Substitutions in a minibinder against Ruminococcus NADH dehydrogenase subunit E

Target, NADH dehydrogenase subunit E from Ruminococcus: MKIKVCIGSSCHLKGSRQVVEQLQALIAQKKLEDQIELAGTFCMNNCQNGVCVSCDDQIYSLTPDTVDQFFNNEVLTKL

Starting binder: SQRLFARLFIEALRGKLTERQLAKVDRVLTFLIDKGNEAALLDMYAFTDRLIQIPDSEEIDRRLDAKVAKVFADN

All structures and binding changes described here were computational predictions, not laboratory measurements.

Round 1. The binder received Q2N, F9Y and Y45M. Its Q2 had rested against target R17, F9 against target I7 and F42, and Y45 against target H12. The variant was predicted to perform better than the starting design and became the parent. N2 hydrogen-bonded to target R17, Y9 kept the old ring's partners, and M45 reached target S9 as well as H12. Flexible methionine may have fitted there more easily, though no substitution was tested alone.

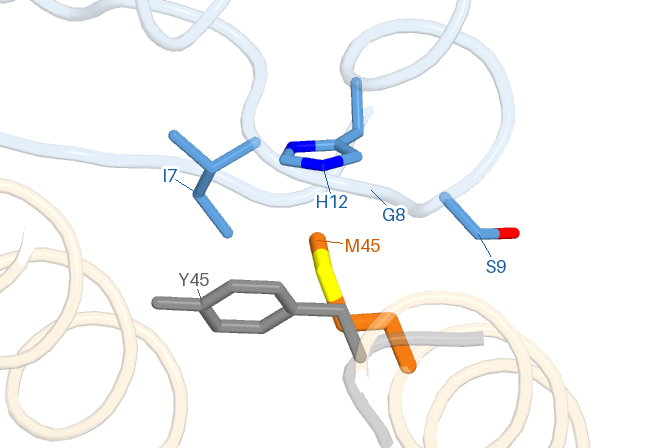
Y45M near target S9 and H12, with the old side chain gray, the new one orange and target residues blue. In every panel, a dashed line is a polar contact in that particular model; the text goes by what most predictions agree on, which may be fewer bonds.

Round 2. Next came F5Y, L41F, D49E and I52M. Binder F5 had packed against target I7, H12 and R17, while L41 grazed R17, D49 hydrogen-bonded to S9, and I52 touched F42. The substitutions were thought to leave the binder far better able to bind, and all were carried forward. Y5 added hydrogen bonds to target S16 and the backbone of I7 and G8. The longer E49 kept the bonds to target S9 and also packed against G8, S9 and F42, while F41 and M52 made little contact. Binder N2 switched to target H12, and binder E38 lost its salt bridge to R17. Better pairing with the target's I7–S9 stretch plausibly drove the gain.

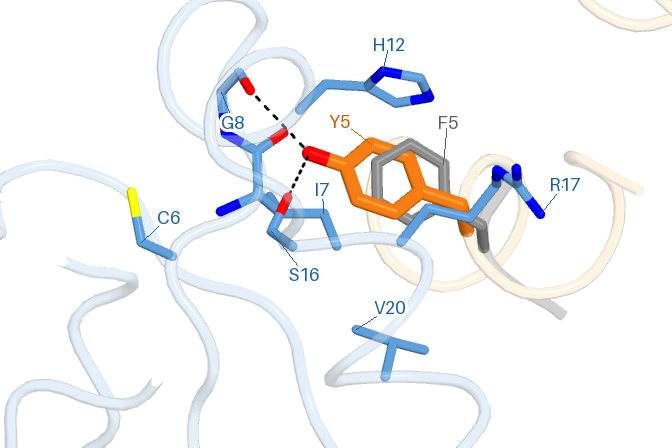
F5Y among target I7, G8, H12, S16 and R17.

Round 3. Y5M, Y9V and A12D altered the binder's first helix, where Y5 bonded to target I7, G8 and S16, Y9 lay against I7 and F42, and A12 against I7, G40 and F42. My read of the prediction was a large loss in affinity, so the parent stayed. M5 lost the hydrogen bonds, and V9 offered the same partners less surface. D12 bonded to the target's F42 backbone, but placing a charge in this largely nonpolar patch was probably costly.

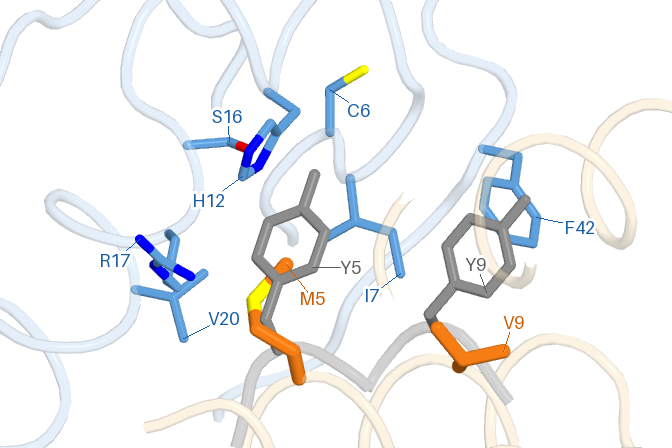
Y5M and Y9V with target I7, H12, S16, R17 and F42.

Round 4. This round combined L4W, E38N, L42S and A46T. Binder L4 had contacted target V20 and Q24, and L42 target H12; E38 and A46 only brushed target H12 and S9, respectively. With these introduced, binding was expected to weaken greatly, and they were dropped. W4 lost target V20, S42 scarcely reached H12, and N38 and T46 remained marginal. Thinner nonpolar packing was the likely cost.

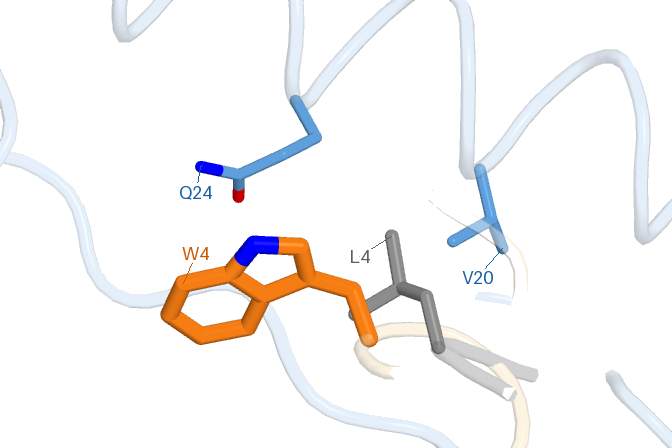
L4W beside target V20 and Q24.

Round 5. S1Q, Y5H, A46S and E49Y were tried together. Binder S1 had skimmed target R17 and E21, and A46 target S9, while Y5 and E49 hydrogen-bonded along the target's I7–S9 stretch. Predicted binding was severely impaired, and the parent stood. No reliable bound arrangement emerged, so new contacts could not be read. Replacing both Y5 and E49 was a plausible cause.

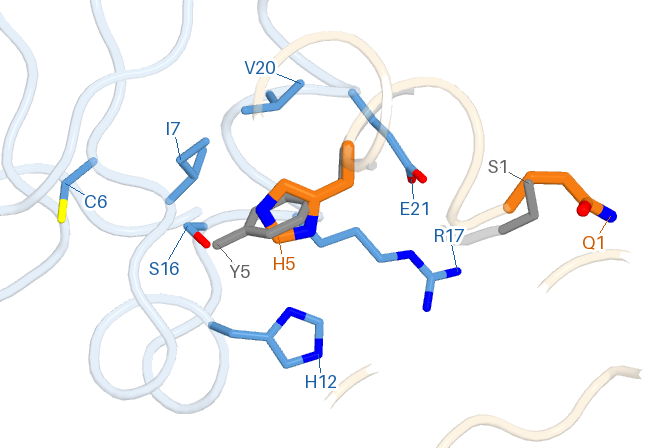
Y5H and S1Q near target I7, H12, S16, R17 and E21.

Round 6. The substitutions were L8M, F41H and L42N. Binder L8 had sat against target V20, L38 and A39, with L42 on target H12 and F41 just grazing it. The prediction flagged affinity as sharply down, and none was kept. M8 retained its partners and added target G40, but H41 and N42 made only glancing contacts, and binder Y5 lost its bonds to the target backbone. As in round 4, a polar residue at binder position 42 may have packed poorly.

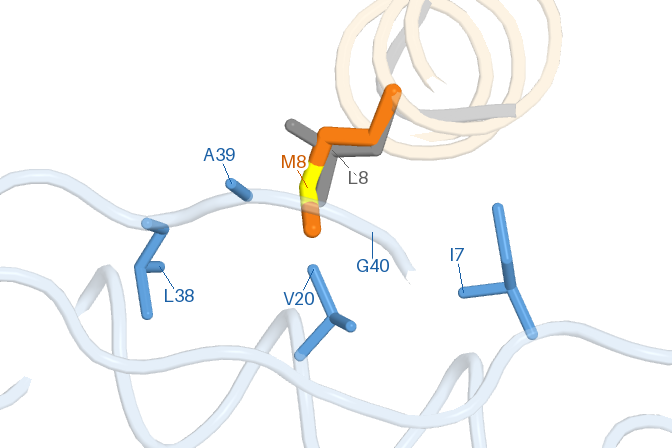
L8M against target V20, L38, A39 and G40.

Round 7. Y5F, Y9F and M45Y restored starting residues. Binder Y5 had bonded to target I7, G8 and S16, Y9 had covered I7 and F42, and M45 had touched S9 and H12. The variant was modelled to perform far worse than the parent and was set aside. F5, lacking a hydroxyl, lost those bonds, while F9 kept its partners. Y45 bonded to the target's I7 backbone but left H12. The missing hydroxyls and the bulkier residue 45 could each have contributed.

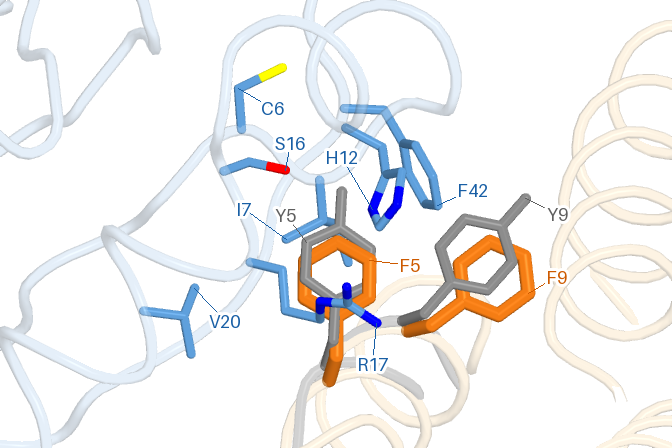
Y5F and Y9F with target I7, H12, S16, R17 and F42.

Round 8. N2Y, Y5L, L8P and A12W followed. Binder N2 had bonded to target H12 and Y5 to I7, G8 and S16; L8 had packed on target V20, L38 and A39, and A12 on I7, G40 and F42. The set was thought to leave the binder much less able to bind and was discarded. The binder could not be placed with confidence. Proline probably disrupted the first helix, and tryptophan may have overfilled alanine's space.

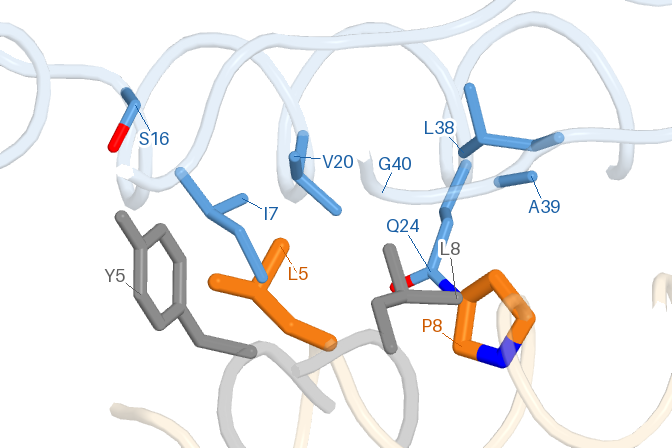
Y5L and L8P near target I7, S16, V20, L38 and A39.

Round 9. The binder took N2R, A12I, L42F and E49K. Its N2 and L42 had engaged target H12, A12 had faced target I7, G40 and F42, and E49 had bonded to target S9. I read the prediction as a large affinity loss, leaving the parent in place. K49 lost the bonds to target S9, and R2 moved to target R17. I12 added target T41, and the new phenylalanine still touched H12. Lysine cannot accept hydrogen bonds as glutamate does, which likely mattered.

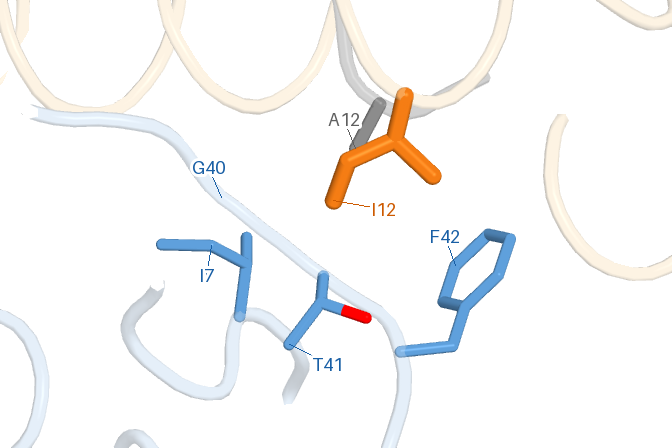
A12I beside target I7, G40, T41 and F42.

Round 10. Of L22V, L42I and D74N, only binder L42 had steadily touched the target, at H12. With these introduced, binding was expected to improve, and the variant became the parent. I42 contacted target L13 as well as H12, and binder K16 settled against target F42. V22 and N74 made no steady contact, so isoleucine's wider nonpolar packing was the likeliest explanation, though it was not isolated.

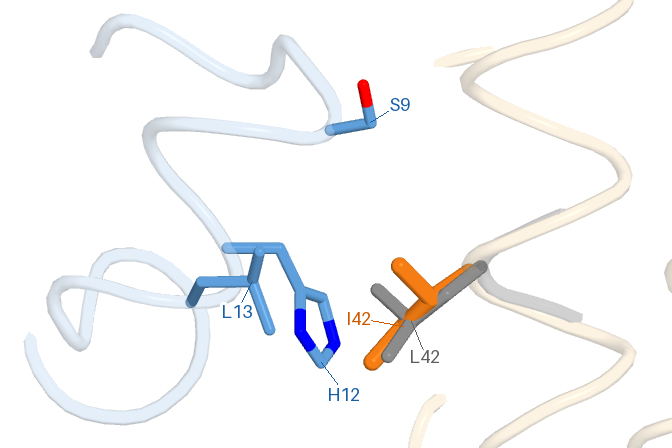
L42I near target S9, H12 and L13.

Round 11. K16H, D43E and K70E came next. Binder K16 had leaned on target F42, while D43 and K70 had no lasting target contact. Predicted binding was essentially unchanged, and the parent was retained. H16 still touched target F42, and the glutamates gained no partners, suggesting that these positions tolerated such changes.

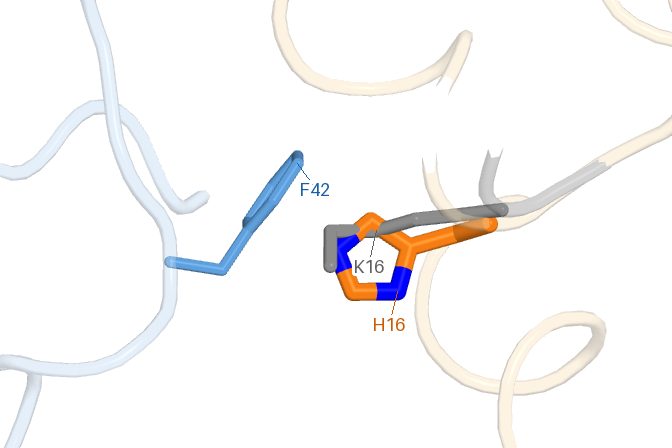
K16H beside target F42.

Round 12. This round joined E38L, I42F and E49A. Binder E38 had brushed target H12 and R17, I42 had packed on H12 and L13, and E49 had bonded to S9. Computed affinity was flagged as steeply down, so the parent stayed. L38 and A49 had no steady partners, the new phenylalanine missed target L13, and binder Y5 lost its bonds to the target backbone. Removing E49 may have loosened the neighbouring polar contacts too.

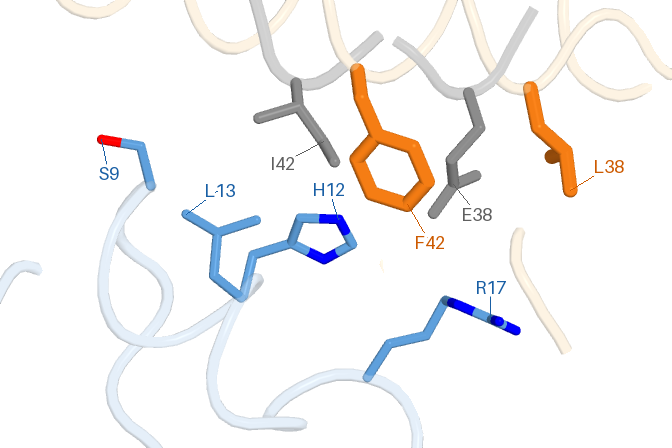
I42F and E38L near target S9, H12, L13 and R17.

Round 13. S1K, L8D, Y9L and A46S were combined. Binder L8 had packed on target V20, L38 and A39, and Y9 on I7 and F42; S1 had grazed target R17 and E21, and A46 target S9. The variant was predicted to perform far worse than the parent and was dropped. No trustworthy complex emerged. Aspartate facing a hydrophobic patch was the leading suspect, since burying a charge is costly.

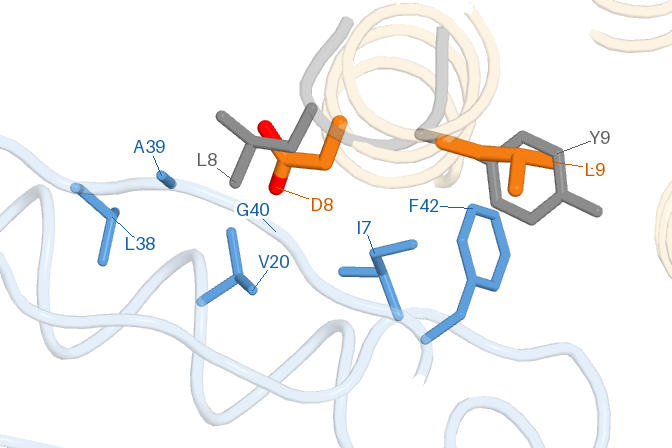
L8D and Y9L laid onto the parent's pose, near target I7, V20, L38, A39 and F42.

Round 14. Y5F and Y9F returned, now with M52I. Binder Y5 had bonded to target I7, G8 and S16, Y9 had packed on I7 and F42, and M52 had by now come to touch target F42. The set was thought to leave the binder less able to bind and was not kept. All the new residues kept their packing partners, but F5 lost the hydrogen bonds, a possible cause. The milder decline than in round 7 hinted that M45Y had contributed there, although the parents differed.

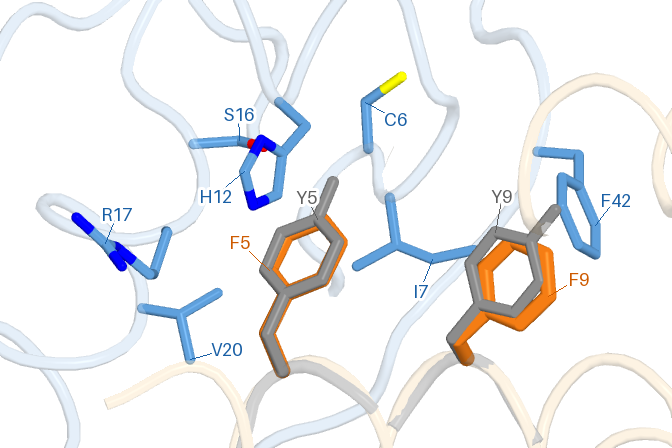
Y5F and Y9F among target I7, H12, S16, R17 and F42.

Round 15. N2R, E49L and M52I replaced binder residues that had bonded to target H12, bonded to target S9 and packed on target F42, respectively. My read of the model was a large loss in affinity, and the parent stood. L49 kept only target F42, I52 hardly reached it, and R2 lay close to the likewise positive target R17. Lost hydrogen bonds and charge repulsion probably both counted.

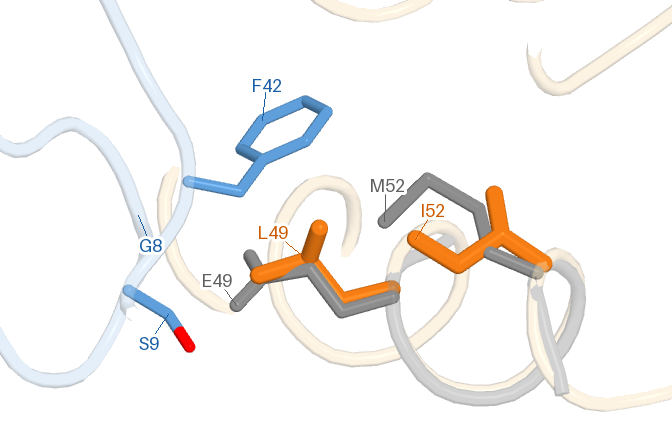
E49L and M52I near target G8, S9 and F42.

Round 16. Y9F was paired with E19P and M52K. Binder Y9 had touched target I7 and F42, and M52 target F42, while E19 had no steady partner. With these introduced, binding was expected to weaken, and they were discarded. F9 and K52 kept the same partners and P19 gained none, although binder E49 packed less against target S9. The contacts did not clearly explain the loss.

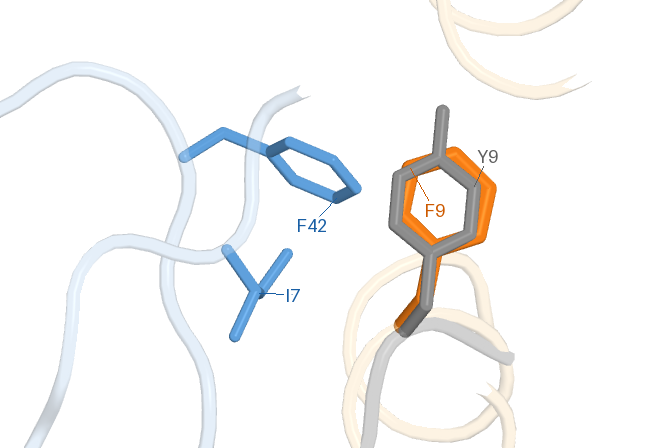
Y9F against target I7 and F42.

Round 17. Y9F was tried with E38D and N74Q. Binder Y9 had packed on target I7 and F42, E38 had skimmed target H12 and R17, and N74 had no steady contact. Predicted binding was impaired, and the parent stayed. F9 kept its partners, D38 and Q74 had none, and binder E49 slipped off target F42. Every variant carrying Y9F had declined, suggesting a role for the hydroxyl that the contacts did not reveal.

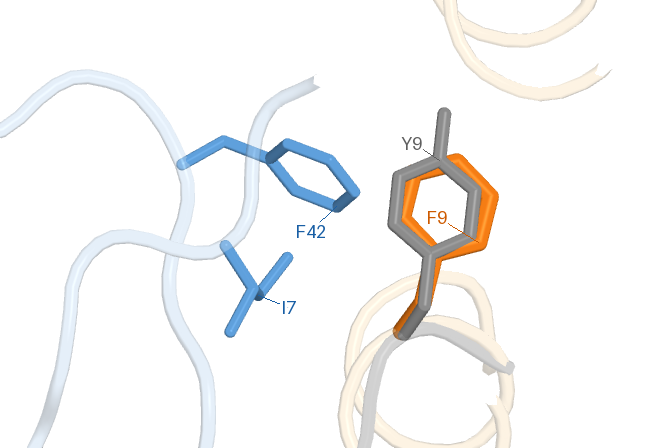
Y9F beside target I7 and F42.

The best design came from round 10. It carried Q2N, F5Y, F9Y, L22V, L41F, L42I, Y45M, D49E, I52M and D74N, had a confidently modelled interface, and was predicted to bind far better than the start.

Final binder: SNRLYARLYIEALRGKLTERQVAKVDRVLTFLIDKGNEAAFIDMMAFTERLMQIPDSEEIDRRLDAKVAKVFANN

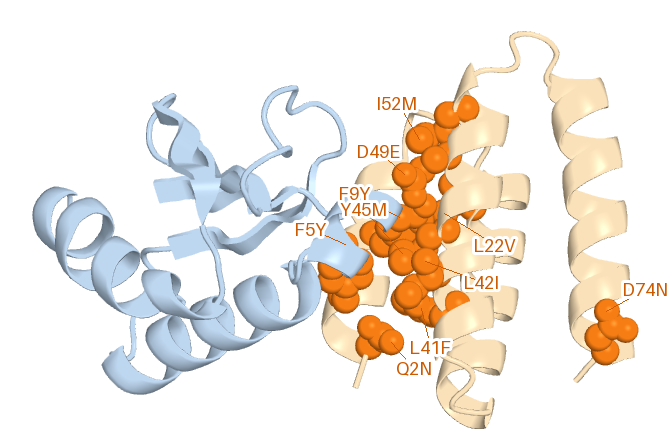
The whole final complex, with the target pale blue, the binder pale orange and side chains that differ from the start as orange spheres.

For this target, the predictions favored hydrogen bonds to the I7–S9 stretch surrounded by nonpolar packing, though substitutions were only ever tested in groups. The polar anchors were tyrosine at binder position 5, bonding to target I7, G8 and S16, and glutamate at 49, bonding to target S9, with binder N2 reaching target H12. On the binder's first helix, the predictions favored leucines at 4 and 8 over target V20, and tyrosine at 9, a small residue at 12 and leucine at 13 around target F42. On its third helix, they favored isoleucine at 42 against target H12 and L13, methionine at 45 against target S9 and H12, and, less clearly, methionine at 52. They disfavored sets that replaced either anchor or Y9, put charge or proline at binder position 8, put charge or bulk at 12, made 42 polar or aromatic, or brought arginine near target R17.